# Shaping a Helical Minibinder Against a Thioredoxin

The surface covered by the binder lay on a thiol-disulfide isomerase, or thioredoxin, from Streptosporangiales. It comprised a loop bearing an exposed phenylalanine, a helical stretch mixing charged and hydrophobic side chains, and a second, largely polar loop.

Target sequence: MTGPTIDEIGGPRGERATLVLFSTAFCAPCRATRRVLNEVAAIVSGVAVVEVDAESRLDLVRGLDVTSTPTVLVLDGAGAIVKRASGQPRKIDVIAALGAV

Starting binder, 65 residues with two helices: PSREDEERRLRAMLARLRRRYARLVARRERRREHGAAHARGGDPADEEELEREYQELIRRLLRLR

Structure prediction before any mutation:
């Protein structure tokens, strides 16, 4: 029932939200997603982006039931997962998800 | 074959692909540094194919139960 905390994932925490990208090497849609998330974090204050290499973090990946890359988790300011998206998200959808945190 | 055996096989295959990809990238970088306008190292289609193979193996790894 309880998902991993931001501490288990690691990396910086955003005051408003944290965007977690699960990715691998040699993944064009992962690179495109990274760009989208960085652009959003540059526009929306209080947002951190954390990238997790799914290949090297298999225990975490399995615990979160992440079965493909890219996968993006949206964490609120308390570090709770409030939204999940598999595949490359559109920028507008990321912004909308941040409006709900 | 156990889940652990299959994971080991997938990781070995991924490692081989990473080495092949690194060699293709390094070859492209050396050619760019030598400045030849005609110096296209490695076919871009080869890199795309490696990425597809890598991602297919990654999918298997992430979904291995």
């Amino acid at each position: 029932m309880t998902g991993p905390t931001i501490d288990e994932i690691g990396g910086p925490r955003g005051e408003r939200a944290t965007l977690v990208l699960f990715s691998t090497a040699f993944c064009a849609p992962c690179r495109a997603t990274r760009r989208v998330l960085n652009e959003v974090a540059a526009i929306v204050s209080g947002v951190a982006v954390v990238e997790v290499d799914a290949e090297s973090r298999l225990d975490l990946v399995r615990g979160l039931d992440v079965t493909s890359t890219p996968t993006v988790l949206v964490l609120d300011g308390a570090g709770a997962i409030v939204k999940r998206a598999s595949g490359q998200p559109r920028k507008i959808d990321v912004i909308a998800a941040l409006g709900a945190v | 074959p156990s889940r652990e055996d299959e994971e080991r096989r997938l990781r070995a295959m991924l490692a081989r692909l990473r080495r092949r990809y690194a060699r293709l990238v390094a070859r492209r970088e050396r050619r760019r540094e030598h400045g030849a306008a005609h110096a296209r190292g490695g076919d871009p289609a080869d890199e795309e194919e490696l990425e597809r193979e890598y991602q297919e193996l990654i999918r298997r790894l992430l979904r291995l139960r």

All structures and outcomes here were computed, with nothing measured experimentally. Each variant was built on, and compared with, the best design so far, called the reference. Substitutions always refer to the binder.

## 1. E7K + L61F

In the starting design, E7 on the first helix formed a salt bridge with target R62, and L61 on the second rested against target L58. Predicted binding was greatly reduced, and the variant could not be placed reliably. Lysine may have been repelled by target R62, or phenylalanine may have been too bulky beside target L58.

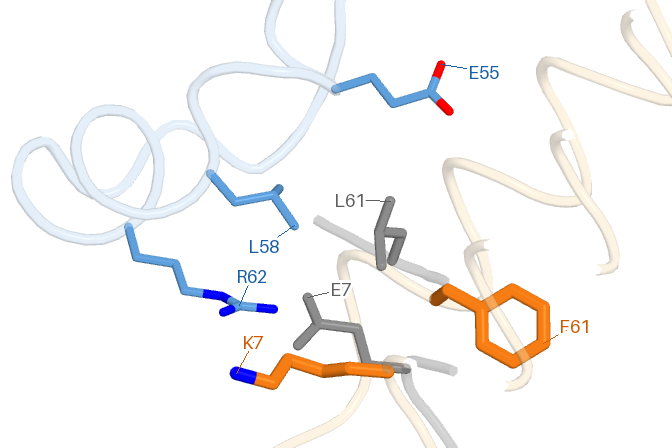
E7K + L61F overlaid on the reference pose near target E55, L58 and R62, with old side chains gray, new ones orange and target residues blue. In every panel, a dashed line is a polar contact in that particular model; only those that persist from model to model count as bonds in the text.

## 2. E7P + E51M

Besides the E7 bridge to target R62, this pair altered E51, a second-helix residue that touched target F26 and paired with target R31. The variant came out far behind in the prediction, without a dependable pose. Both charges were gone, and proline, which lacks a backbone amide hydrogen, may also have disrupted the first helix.

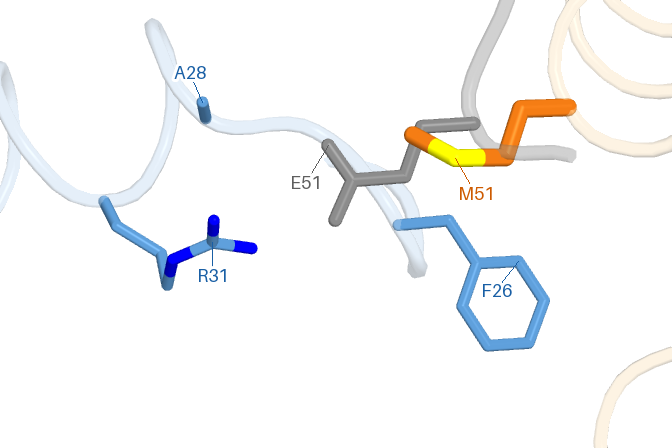
E51M beside target F26, A28 and R31.

## 3. Q55H + L62P

Binder Q55 hydrogen-bonded to target T24 and the backbone of target A25 and F26, while touching target C27. Binder L62 lay against target T67 and S68. Replacing both was predicted to be severely damaging, and no trustworthy complex emerged. Histidine may not have reproduced glutamine's hydrogen bonds, and proline probably distorted the end of the second helix.

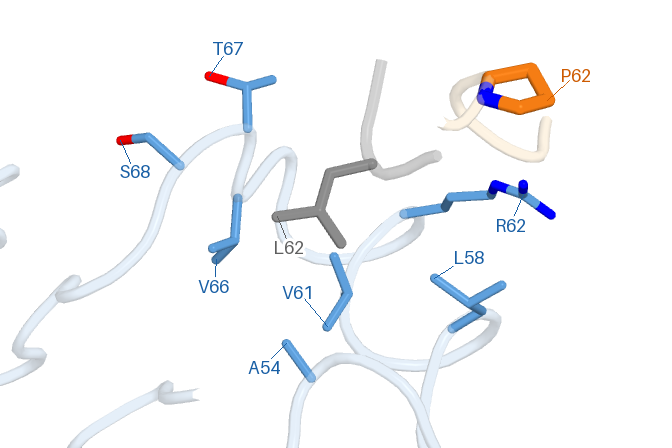
L62P superimposed on the reference pose, among target residues including V61, T67 and S68.

## 4. R11E + E51Y

R11, on the first helix, donated a hydrogen bond to the backbone of target E55, while E51 contacted target F26 and R31. These substitutions were predicted to weaken binding drastically, leaving the pose uncertain. Glutamate could not donate that bond and would have brought negative charge near target E55, although the bulky tyrosine may have contributed too.

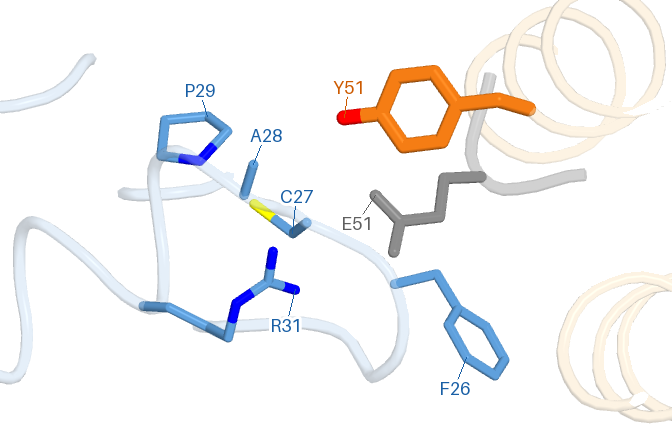
E51Y near target F26, C27, A28, P29 and R31.

## 5. Q55K + R63M

Q55 engaged target T24 through C27, and R63, late in the second helix, touched target T67 and hydrogen-bonded to its backbone. Predicted binding fell sharply. K55 only grazed target F26, and M63 only grazed target T67. Binder L14 and Y54 settled against target E55, but the E51 salt bridge and the contact between binder I58 and target T24 disappeared, and R11 approached the like-charged target R62. Losing hydrogen bonds to both target loops at once was a plausible cause.

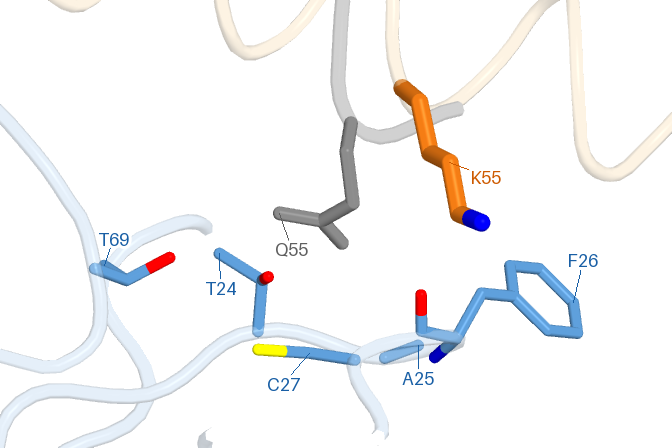
Q55K facing target T24, A25, F26 and C27.

## 6. R18L + L62F

R18, on the first helix, leaned on target F26 and formed a salt bridge with target E55, while L62 met target T67 and S68. The pair was predicted to be highly damaging, and the binder found no convincing position. The aromatic ring may have fitted poorly where L62 had been, though its effect could not be separated from that of R18L.

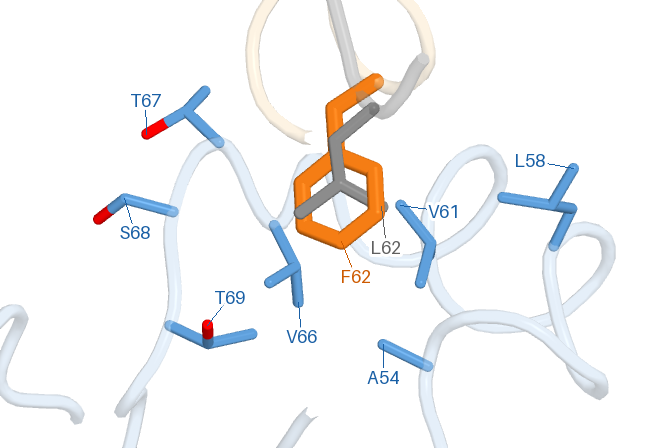
L62F surrounded by target residues including V61, T67 and S68.

## 7. L14R + E51W

L14, on the first helix, made only glancing contact with target E55, and E51 met target F26 and R31. This variant finished well behind in the prediction. Yet R14 gained a salt bridge with target E55, and W51 lay against target F26 and hydrogen-bonded to its backbone. Meanwhile, the bridge to target R31 vanished and binder Q55 lost its contacts with target T24, A25 and C27. Tryptophan may have crowded this loop, but the contacts alone did not establish a cause.

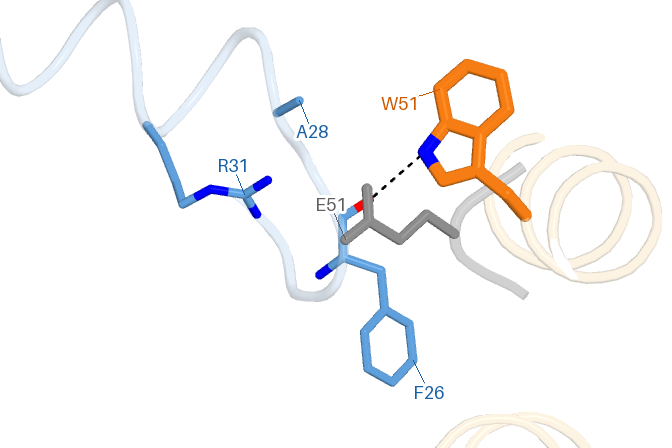
E51W alongside target F26, A28 and R31.

## 8. R18K + E51I

R18 and E51 both touched target F26, forming salt bridges with target E55 and R31, respectively. Predicted binding was essentially unchanged, and the reference was kept. K18 preserved the bridge to target E55, while I51 retained only the contact with target F26, suggesting that pairing with target R31 was dispensable. Binder Q55 lost the same contacts as in variant 7, so their loss alone could not explain that earlier decline.

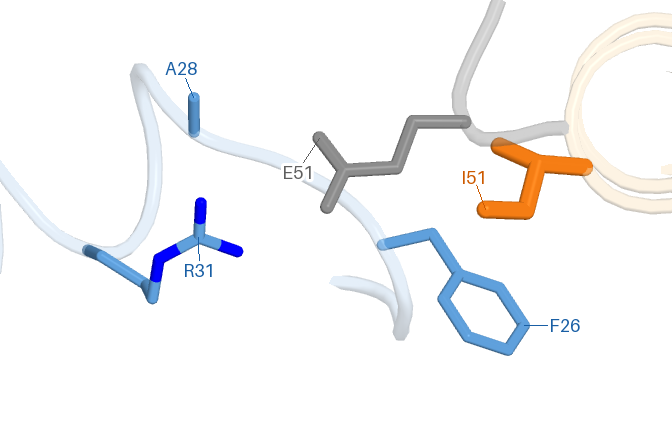
E51I next to target F26, A28 and R31.

## 9. E7I + Y21E

E7 paired with target R62, and Y21, further along the first helix, rested on target F26. The substitutions were predicted to be tolerated, without displacing the reference. I7 found a hydrophobic partner in target L58, and E21 still touched target F26. Binder L50 also reached that ring, while E51 traded its salt bridge for a hydrogen bond to the backbone of target A28. Apparently neither the charge at binder position 7 nor the ring at 21 was essential, perhaps because new contacts compensated.

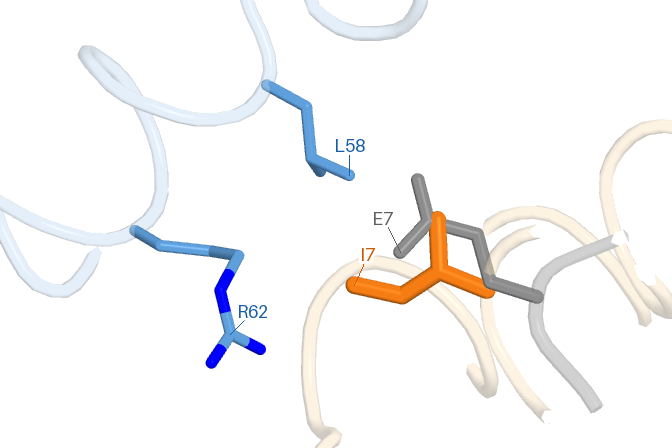
E7I near target L58 and R62.

## 10. R18M + L62V

R18 spanned target F26 and E55, and L62 sat against target T67 and S68. The prediction put this variant far behind and gave it no reliable pose. Methionine could not form a salt bridge, but valine was also suspect, being shorter than leucine and less favorable in a helix.

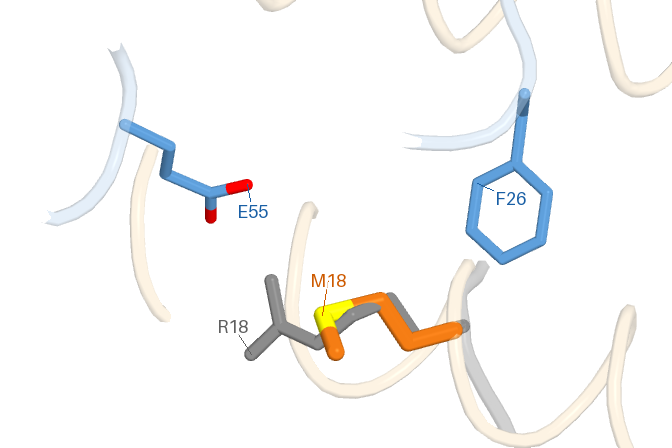
R18M laid onto the reference pose beside target F26 and E55.

## 11. L57V + I58A

In the second helix, L57 had no consistent target contact, whereas I58 pressed against target T24 and E55. Shrinking both was predicted to be advantageous, and this variant became the reference. V57 still made no steady contact, and A58 only brushed target T24. However, binder Y54 now lay against target E55, and binder L62 left target T67 for target A54 and V61. The smaller, helix-favoring alanine may have let its neighbors seat better, although a contribution from V57 could not be excluded.

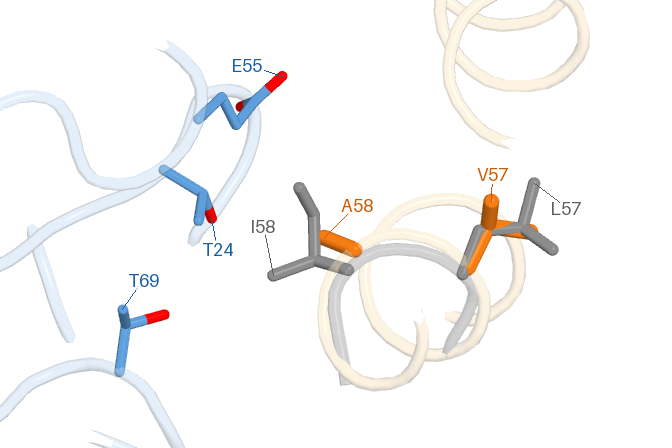
I58A + L57V with target T24, E55 and T69.

## 12. Y21H + E51D

Y21 and E51 both contacted target F26, with E51 also bridging to target R31. Predicted binding was improved, so both substitutions were carried forward alongside L57V + I58A. H21 and D51 each kept contact with target F26, while the salt bridge was lost. Smaller side chains may have accommodated the protruding ring better, but no new contact explained the gain, and neither substitution could be credited alone.

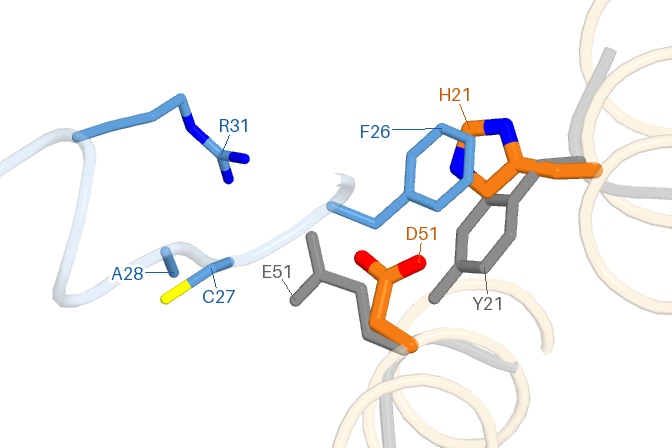
E51D + Y21H around target F26, C27, A28 and R31.

## 13. L14V + L62M

L14 skimmed target E55, and L62 now nestled among target A54, V61 and S68. The pair was predicted to weaken binding. V14 made firmer contact with target E55, and M62 extended its reach to target V66, T67 and T69. However, binder R11 lost its hydrogen bond to the backbone of target E55, and binder Y54 stopped packing against that residue. The wider contacts may have come at the expense of the fit around target E55.

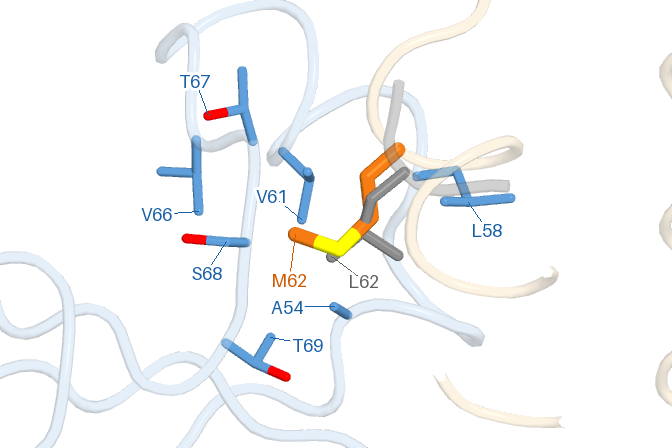
L62M among target A54, L58, V61 and V66 through T69.

## 14. Y54P + R63K

Binder Y54 covered target A25, F26 and E55 and hydrogen-bonded to the last, while R63 held the backbone of target T67. Changing them was predicted to be very damaging, with no credible pose remaining. Proline removed a ring that linked two parts of the site and probably kinked the second helix. Any effect of the milder lysine substitution was obscured.

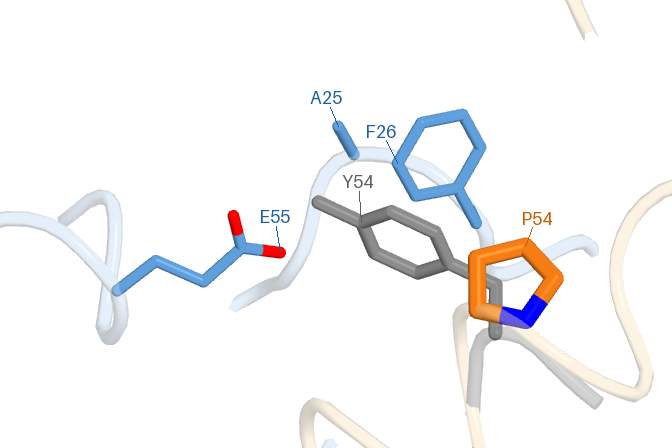
Y54P opposite target A25, F26 and E55.

## 15. H21F + L64D

H21 touched target F26, and L64, in the binder's terminal loop, hydrogen-bonded through its backbone to target R62. Predicted binding was much reduced. F21 nevertheless kept the contact with target F26, and D64 gained a salt bridge with target R62. Binder L62 shifted from target V61 toward target T67, reversing part of the rearrangement in variant 11. That shift may have mattered, but the contacts did not clearly account for so large a loss.

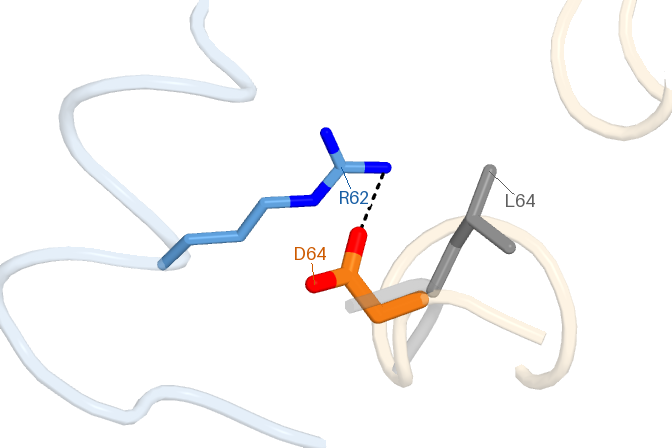
L64D beside target R62.

## 16. L61E + L62S

Binder L61 rested on target L58, and its neighbor L62 on target A54, V61 and S68. The variant came out far behind in the prediction, and its placement was unresolved. Charged and polar side chains probably made poor partners for the hydrophobic patch that the leucines had covered.

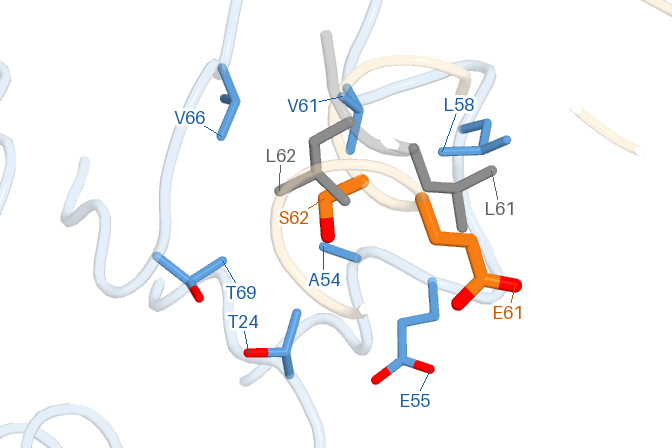
L62S + L61E overlaid on the reference pose near target residues including A54, L58 and V61.

## 17. R18I + R59L

R18 contacted target F26 and E55, while R59, on the second helix, scarcely reached target T67. Predicted binding stayed about the same, and the reference was retained. I18 kept the contact with target F26 without a salt bridge, and L59 took over the contact with target S68 from binder L62. Charge at binder position 18 therefore seemed optional, making the L62 substitutions the likelier culprits in variants 6 and 10.

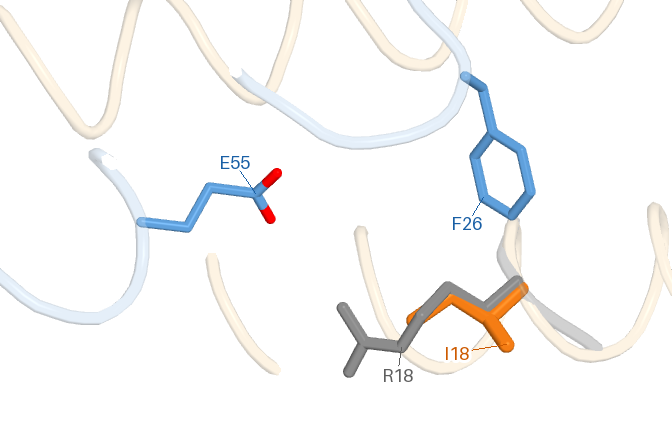
R18I near target F26 and E55.

## What the predictions favored

The best design was variant 12, which carried Y21H + E51D + L57V + I58A. It came out far ahead of the starting design in the prediction, with a confidently modelled interface.

Final binder sequence: PSREDEERRLRAMLARLRRRHARLVARRERRREHGAAHARGGDPADEEELDREYQEVARRLLRLR

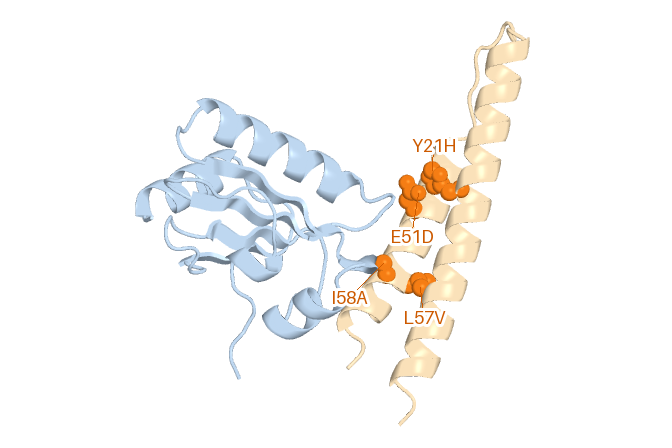
The final complex, with the target pale blue, the binder pale orange and side chains differing from the start shown as orange spheres.

Because substitutions came in pairs, preferences at single positions remained inferences. At the center of the interface, the predictions favored binder Y54 spanning target F26 and E55, binder Q55 hydrogen-bonding to the loop around target A25, and a small residue at binder position 58. Modest side chains such as H21 and D51 suited the surroundings of target F26.

Toward the binder's end, they favored leucines at 61 and 62 against target L58, A54 and V61. Every variant that replaced either leucine fared worse, as did those replacing R11 or R63, which hydrogen-bonded to the target backbone at E55 and T67.

Salt bridges from binder positions 7, 18 and 51 appeared negotiable, since isoleucine was tolerated at each, and adding bridges elsewhere guaranteed no gain. The predictions argued for avoiding prolines in the helices, large aromatics at binder position 51, and polar replacements for the leucines facing the target's hydrophobic patch.